# Antibody Fv variants against the chaperone SecB

The target is the protein-export chaperone SecB from Enterobacterales: MKINLLKNKIRSLTLTPETTPVKGKKKNIETVDAKIELNNEVYLNKKNKNLFRVKYRLHVSIPHSVIIEMEYDFDFKAEEEVDETIAQSVTLRSAVPNLVYPYIKVYVEQLMTMSGYGQIPLPFVDFNEHPLPSNTQEN

The starting antibody Fv is: VH: QVQLVQSGAEVKKPGASVKVSCKAFGYTPFPYKIHWVRQAPGQGLEWVGWIIIKLDKTNYAQKFQGRVTMTRDTSISTAYMELSRLRSDDTAVYYCARSFRRPQAPGEFDYWGQGTMVTVSS VL: DIQMTQSPSSVSASVGDRVTIACRASQSIDEELNWYQQRPGKAPQLLIYAAEWWRSGVPSRFSGSGSGTDFTLTINSLQPEDFATYYCQQDLSYPVTFGGGTKLEIK

Backbone model:
């Protein structure tokens, strides 16, 4: 199914210093275990059944440095009408994340650089090879 | 998936305190807010405040300042709400609900606990 | 604080009817309005996010509209399970405020 990104809007973006003391007096803390989590939720629109919105939530934790949290809405137009089955589709698991992740990556990386936390690149991800699960059917 | 499970019903006398728990399942490092919302019998919803379990940060509605304390135990992903100096008009169902952390805004409450009935009677 | 006014406070309707519930904010909240359904004896559940976007799993007979100060929730072809109380909630600023609720009774 072909989809087009219509617009995107950051709903929330926070950067919080992480100042947990480093154990030990010295040692380079150049190797850190960054934790990155990304999930989404899909929303439908009755007025135009070709439209859907995907909310992405991102949490990046870099010990002794920074925590970045983002909530980012992306509106798409599909060439076919969409329903609840889009949550399980290749469209939502692969096509959408491949379009969305570059926006997220650029924002987070630039935010860190411009905020003085250094250049810590987020990984490149091919969601055709690593489809992203969706949480659209939560109780 | 995501689930919030609350402690059981409580019956208290005026002047006592009550502590209600809300255990979160199915999500981890995100700094979700756990809100407390109460509903007196036959009445609407009233916001009490929130806690961020991961950060031990709280915000209380002005009406409850000085009477409510929200705490957490991060090891079991549990939030607590304690309400002191109970009055009969504190009789209500107390719900926990989560929202994504937004610095200046509540956001939507996407998951709710089942509610805890607290009855205050002589 | 942003005050939310819901109307009507209750409505009786038959299965198959169309019902519209209104919510008004005391100041502009753009599209920052959410709708919840609370069935008797149950916790509220999110139906509509950001005025008109309904959550996956919510029946297509529900729809939301509005912006600024005036919002509506519409239920087309009312079903027996729609017997519930409906709340609006602004999500622009603290303190969190809800509408007073609309109780929908099926006659």
């Amino acid at each position: 199914m072909k989809i087009n990104l219509l617009k995107n809007k950051i709903r929330s973006l926070t950067l919080t210093p992480e100042t947990t003391p480093v154990k030990g007096k010295k040692k380079n803390i150049e190797t850190v275990d960054a934790k990155i989590e990304l999930n989404n939720e899909v929303y439908l629109n009755k007025k135009n059944k070709n439209l859907f919105r995907v909310k992405y939530r991102l949490h990046v934790s870099i010990p002794h440095s920074v925590i970045i949290e983002m909530e980012y809405d992306f509106d798409f137009k599909a060439e076919e009408e969409v329903d609840e089955t889009i949550a399980q589709s290749v469209t939502l698991r692969s096509a959408v994340p491949n379009l969305v992740y570059p926006y997220i990556k650029v924002y987070v990386e630039q935010l860190m650089t411009m905020s003085g936390y250094g250049q810590i690149p987020l990984p490149f991800v091919d969601f055709n090879e690593h489809p992203l699960p969706s949480n659209t059917q939560e109780n | 998936q995501v689930q919030l499970v609350q402690s059981g019903a409580e019956v208290k006398k005026p002047g006592a305190s009550v502590k209600v728990s809300c255990k979160a399942f199915g999500y981890t490092p995100f700094p979700y807010k756990i809100h407390w919302v109460r509903q007196a019998p036959g009445q609407g919803l009233e916001w009490v405040g929130w806690i961020i379990i991961k950060l031990d940060k709280t915000n209380y509605a002005q009406k409850f300042q000085g009477r409510v304390t929200m705490t957490r135990d991060t090891s079991i992903s549990t939030a607590y709400m304690e309400l002191s100096r109970l009055r009969s008009d504190d009789t209500a169902v107390y719900y926990c609900a989560r929202s994504f952390r937004r610095p200046q805004a509540p956001g939507e409450f996407d998951y709710w606990g089942q509610g805890t009935m607290v009855t205050v009677s002589s | 604080d942003i005050q939310m006014t819901q109307s009507p406070s209750s409505v009786s309707a038959s299965v198959g009817d169309r019902v519209t519930i209104a919510c008004r904010a005391s100041q502009s909240i753009d599209e920052e309005l959410n709708w919840y359904q609370q069935r008797p004896g149950k916790a509220p559940q999110l139906l509509i996010y950001a005025a008109e976007w309904w959550r996956s799993g919510v029946p297509s007979r529900f729809s939301g509209s509005g912006s600024g100060t005036d919002f509506t929730l519409t239920i087309n072809s009312l079903q027996p399970e729609d017997f519930a109380t409906y709340y609006c909630q602004q999500d622009l600023s603290y303190p969190v405020t809800f509408g007073g609720g609309t109780k929908l009774e099926i006659k």

The site lies mostly on SecB's β-strands, where basic residues (Arg11, Lys55, Arg57) mix with acidic ones (Glu41, Glu69, Glu71), and extends past Tyr43 and Leu44 into a loop at Asn45 to Lys47. Numbering is sequential along each chain. Antibody positions are marked heavy or light, and all other numbered residues belong to SecB.

Every structure and every gain, loss or lack of change in binding described here is estimated by computation, not measured.

## 1. Light tryptophan 53 to tyrosine

Light Trp53, in CDR-L2, rests against SecB's Tyr43, Asn45, Phe52, Arg53 and Asp75. Tyrosine is predicted to diminish binding, so the starting Fv remains the parent sequence. The mutant cannot be placed reliably on SecB, but a smaller ring probably covers this broad patch less well.

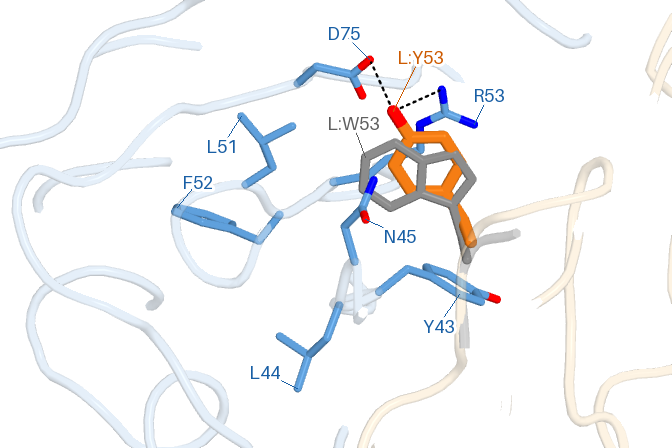
Light tryptophan 53 (gray) to tyrosine (orange), with SecB residues in blue, including Tyr43, Phe52 and Arg53. Each close-up shows one of several predicted models, with close polar atoms joined by dashes; the discussion ignores those that don't recur across predictions.

## 2. Heavy glutamate 108 to lysine

In CDR-H3, heavy Glu108 forms salt bridges with Lys55 and Arg57 while lying close to Glu71. The predicted effect of reversing its charge is negative. No dependable bound structure emerges, though lysine would presumably repel both former partners.

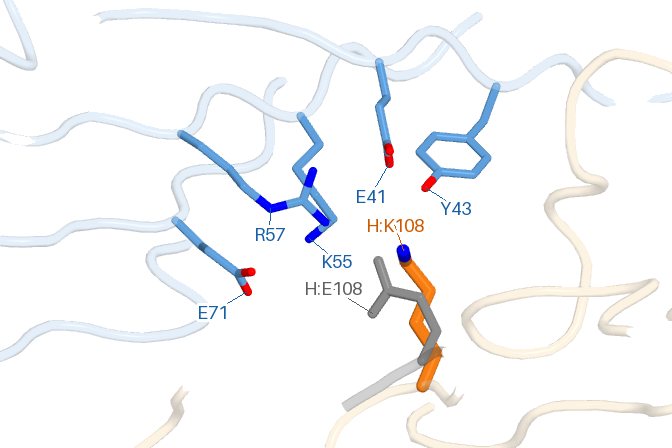
Heavy glutamate 108 to lysine, with SecB's Lys55, Arg57 and Glu71.

## 3. Heavy arginine 101 to leucine

Heavy Arg101, also in CDR-H3, makes a backbone hydrogen bond to Ser12 and a salt bridge with Glu69. Leucine is predicted to diminish binding. Its contacts are uncertain, but a short, branched hydrocarbon may be a poor match for this polar surface.

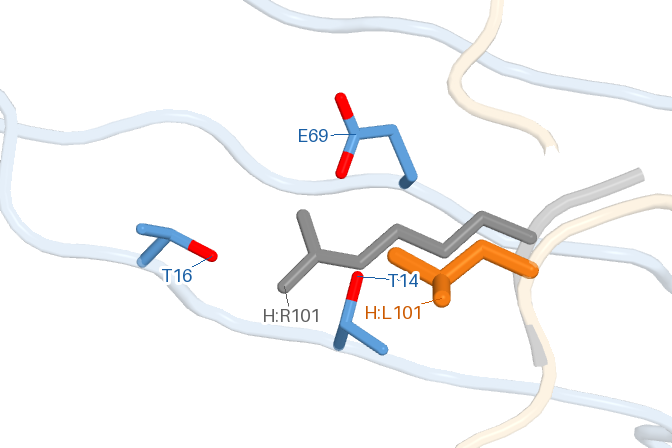
Heavy arginine 101 to leucine, with SecB's Thr14, Thr16 and Glu69.

## 4. Heavy proline 31 to lysine

Heavy Pro31 in CDR-H1 lies against Glu69. With lysine here, the predicted effect is negative. Although lysine could in principle pair with that glutamate, the model settles on no trustworthy arrangement. The long side chain may not fit so close to the strand.

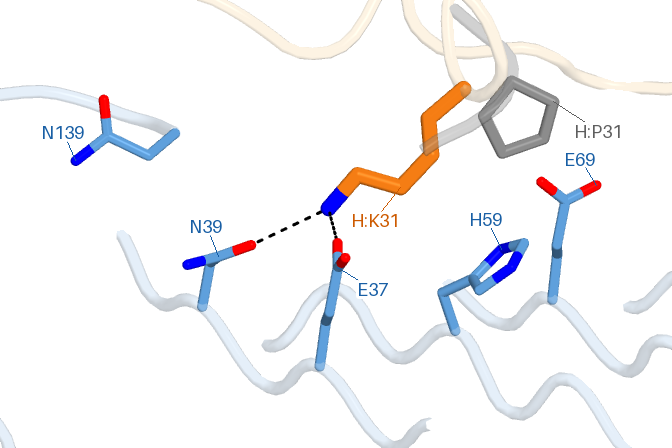
Heavy proline 31 to lysine, with SecB's Glu37, His59 and Glu69.

## 5. Light serine 56 to tryptophan

Light Ser56 in CDR-L2 touches Thr136. Tryptophan is predicted to leave binding essentially unchanged, and the parent sequence keeps serine. The new ring reaches Val42, Ala87, Asn135, Thr136 and Gln137, while light Trp53 picks up Leu51. The cost of accommodating so bulky a group may cancel the added contact.

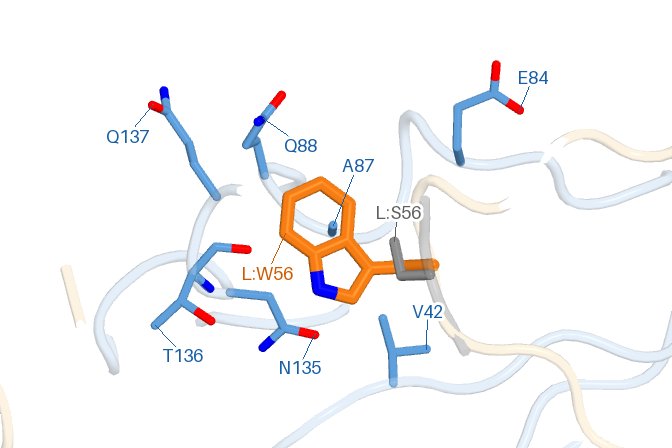
Light serine 56 to tryptophan, with SecB's Val42, Ala87 and Thr136.

## 6. Light glutamate 52 to threonine

From CDR-L2, light Glu52 engages the SecB loop through a hydrogen bond to Asn45 and a salt bridge with Lys47. This substitution has a negative predicted effect. How the mutant sits is unclear, but threonine lacks the charge to pair with Lys47 and may be too short to reach Asn45.

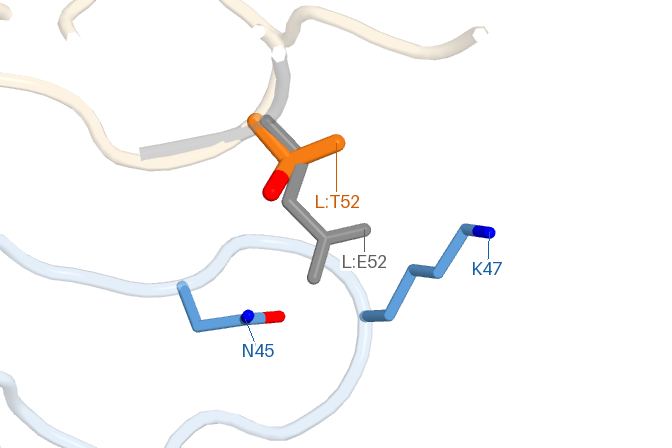
Light glutamate 52 to threonine, with SecB's Asn45 and Lys47.

## 7. Heavy arginine 102 to leucine

Heavy Arg102 in CDR-H3 touches Ser12 and forms a salt bridge with Glu71, but also lies near the positive Arg11 and Lys55. Leucine is predicted to diminish binding. The resulting geometry is unreliable, though losing the Glu71 pairing plausibly outweighs any relief from repulsion.

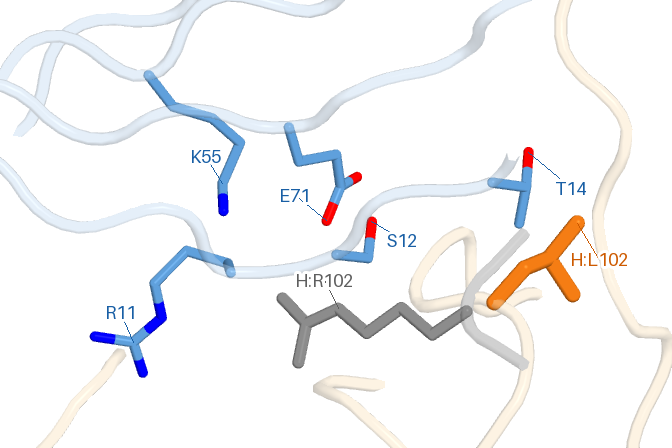
Heavy arginine 102 to leucine, with SecB's Arg11, Lys55 and Glu71.

## 8. Light glutamate 52 to tryptophan

A large aromatic residue now replaces light Glu52, the partner of Asn45 and Lys47. The predicted effect is negative, and the complex is too uncertain to assign contacts. Since small and large neutral replacements both fall short, the negative charge is probably what matters.

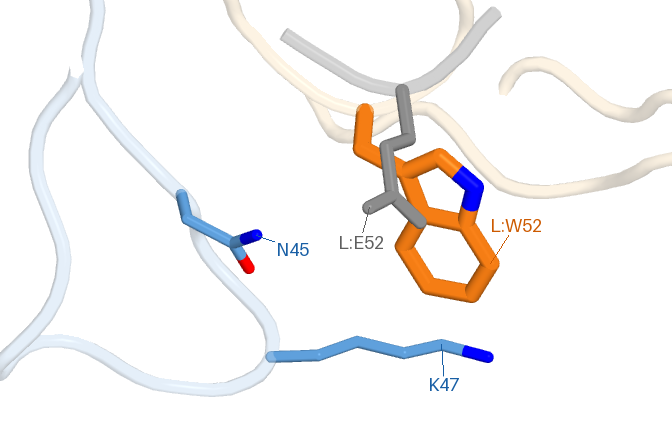
Light glutamate 52 to tryptophan, with SecB's Asn45 and Lys47.

## 9. Heavy proline 31 to threonine

Threonine takes the place of heavy Pro31, which leans on Glu69. The substitution is predicted to boost binding greatly, and this mutant becomes the parent sequence.

Heavy Thr31 hydrogen-bonds to Glu69 through both backbone and side chain. Proline has neither an amide hydrogen nor a hydroxyl to offer, and lysine restores only the former, so threonine's compact, hydroxyl-bearing side chain likely matters. Elsewhere, heavy Tyr32 gains a hydrogen bond to Arg57, and light Trp53 adds contact with Leu44 and Leu51. Heavy Arg101 gives up its salt bridge with Glu69, and light Arg55 loses its packing against Glu41.

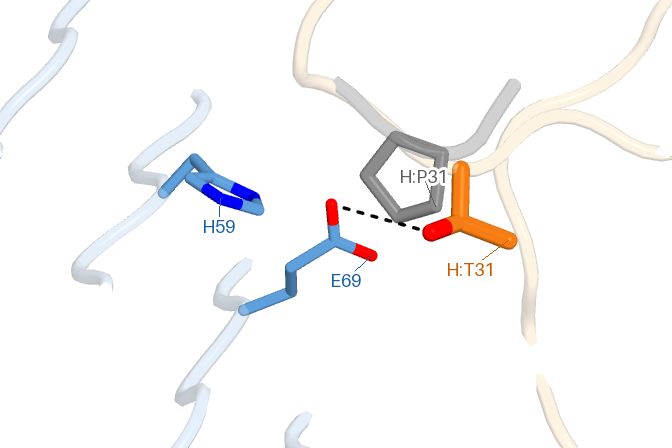
Heavy proline 31 to threonine, with SecB's His59 and Glu69.

## 10. Heavy phenylalanine 30 to leucine

Heavy Phe30 in CDR-H1 nestles among Glu37, Asn39, Arg57, Leu58 and His59. The predicted effect of leucine is strongly negative.

Leucine makes no lasting contact, and its neighbours heavy Pro29 and heavy Thr31 lose their backbone hydrogen bonds to His59 and Glu69. Gains elsewhere, including links from heavy Arg101 to Thr16 and Glu69, do not compensate. The aromatic ring appears to anchor this stretch of CDR-H1.

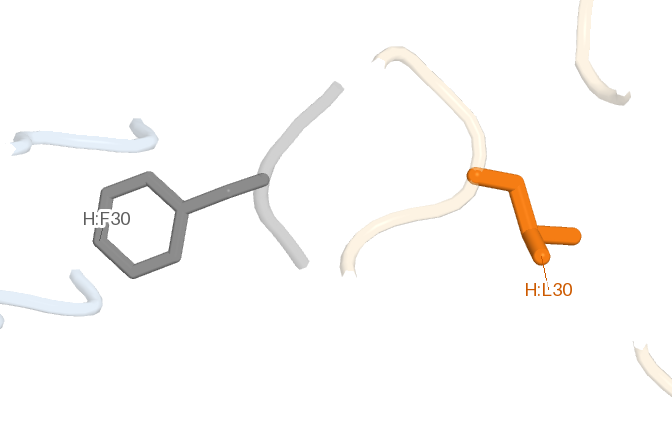
Heavy phenylalanine 30 to leucine, with the parent Fv overlaid on the mutant's pose and no SecB residue near enough to draw.

## 11. Light aspartate 91 to methionine

Light Asp91 in CDR-L3 has no persistent contact with SecB. Methionine is predicted to boost binding and joins heavy Thr31 in the parent sequence. It only grazes Arg11, so direct contacts do not explain the gain.

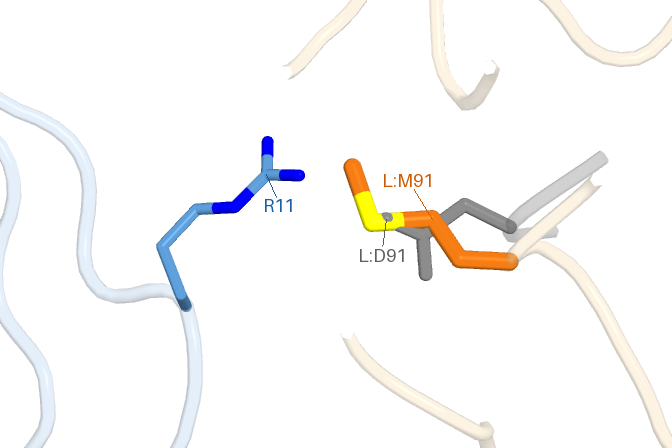
Light aspartate 91 to methionine, with SecB's Arg11.

## 12. Heavy arginine 102 to tyrosine

Heavy Arg102 still touches Ser12 and pairs with Glu71, close to Arg11 and Lys55. For tyrosine, the predicted effect is negative. The ring settles against Thr14 and the salt bridge disappears. As with leucine, losing the charge that complements Glu71 is the likely cost.

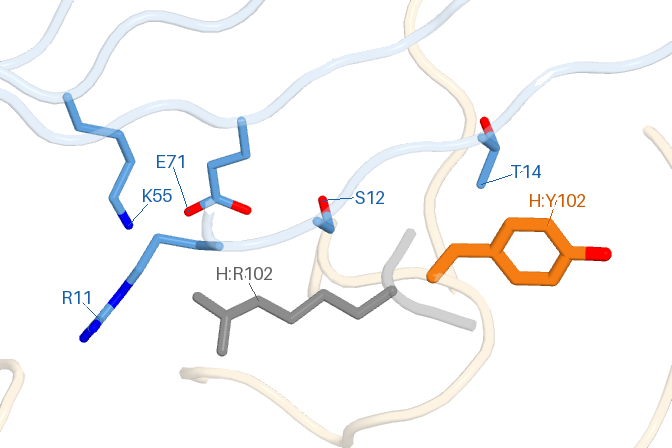
Heavy arginine 102 to tyrosine, with SecB's Ser12, Thr14 and Glu71.

## 13. Heavy tyrosine 32 to glutamine

Heavy Tyr32 in CDR-H1 hydrogen-bonds to Arg57. Glutamine is predicted to diminish binding sharply. Although capable of hydrogen bonding, it finds no stable partner on SecB. The rigid tyrosine ring probably holds its hydroxyl where a shorter, flexible side chain cannot stay.

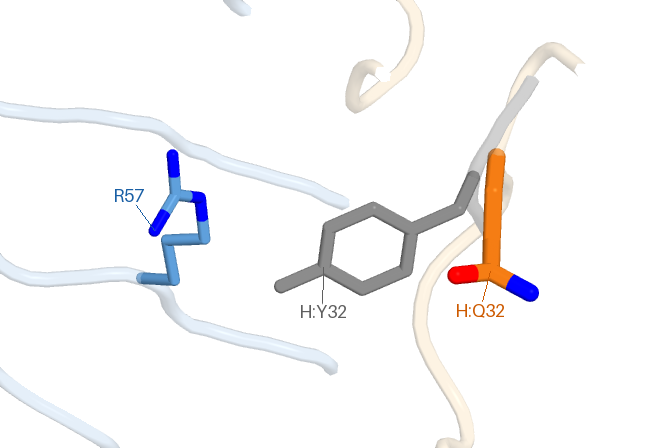
Heavy tyrosine 32 to glutamine, with SecB's Arg57.

## 14. Light serine 56 to methionine

In the current parent sequence, light Ser56 only brushes Val42, Glu84 and Gln137. The predicted effect of methionine is positive, and the substitution is carried forward.

Light Met56 fits against Val42, Leu44 and Glu84, while heavy Arg102 gains contact with Arg11. A flexible nonpolar chain seems to suit this small hydrophobic patch better than serine or the rigid tryptophan, although tryptophan was modelled in an earlier parent sequence.

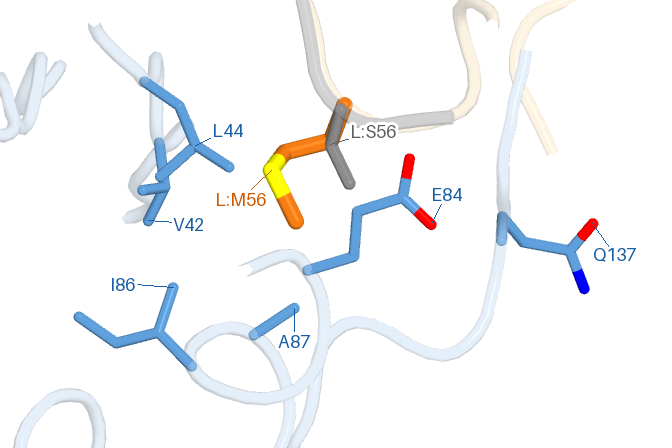
Light serine 56 to methionine, with SecB's Val42, Leu44 and Glu84.

## 15. Light arginine 55 to histidine

Light Arg55 in CDR-L2 forms a salt bridge with Glu41 and lies against Tyr43. Histidine is predicted to diminish binding. It keeps the Tyr43 contact but offers Glu41 only a hydrogen bond, and heavy Tyr32 loses its bond to Arg57. A mostly neutral histidine is probably a weaker partner for the carboxylate.

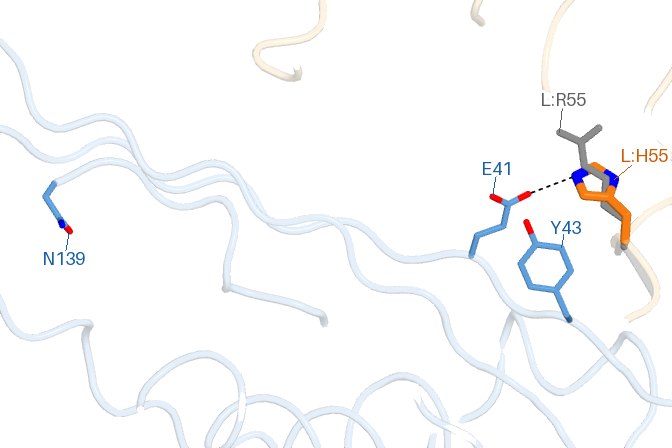
Light arginine 55 to histidine, with SecB's Glu41 and Tyr43.

## The resulting Fv

The best design carries heavy Thr31, light Met91 and light Met56. It is predicted to bind far better than the starting Fv, and its interface is modelled with confidence.

Its sequence is: VH: QVQLVQSGAEVKKPGASVKVSCKAFGYTPFTYKIHWVRQAPGQGLEWVGWIIIKLDKTNYAQKFQGRVTMTRDTSISTAYMELSRLRSDDTAVYYCARSFRRPQAPGEFDYWGQGTMVTVSS VL: DIQMTQSPSSVSASVGDRVTIACRASQSIDEELNWYQQRPGKAPQLLIYAAEWWRMGVPSRFSGSGSGTDFTLTINSLQPEDFATYYCQQMLSYPVTFGGGTKLEIK

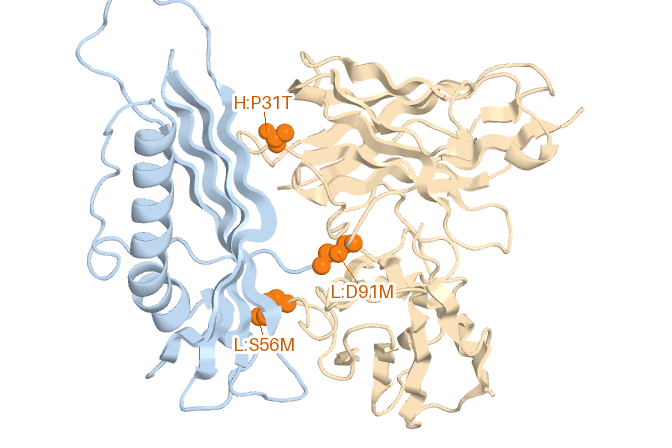
The whole final complex, with SecB pale blue, the Fv pale orange and side chains that differ from the start as orange spheres.

## What SecB wants from a binder

The predictions favor aromatic anchors: heavy Phe30 beside Arg57 and His59, heavy Tyr32 bonded to Arg57, and light Trp53 across the patch around Tyr43. They also favor a compact hydrogen-bond donor at heavy position 31, facing Glu69, and a flexible nonpolar residue at light position 56, against Val42 and Leu44. Methionine is preferred to aspartate at light position 91, for unclear reasons. Heavy Phe100 and light Tyr49 also make broad contact, though neither is varied here.

Charge is best matched locally, with heavy Glu108 facing Lys55 and Arg57, heavy Arg102 facing Glu71, and light Arg55 facing Glu41. Heavy Arg101 and light Glu52 are also preferred to the replacements tried, although their starting salt bridges are absent from the final model.

The predictions argue against shrinking the aromatic anchors, neutralizing or reversing these charges, and assuming that more bulk or a nearby opposite charge is enough to improve binding.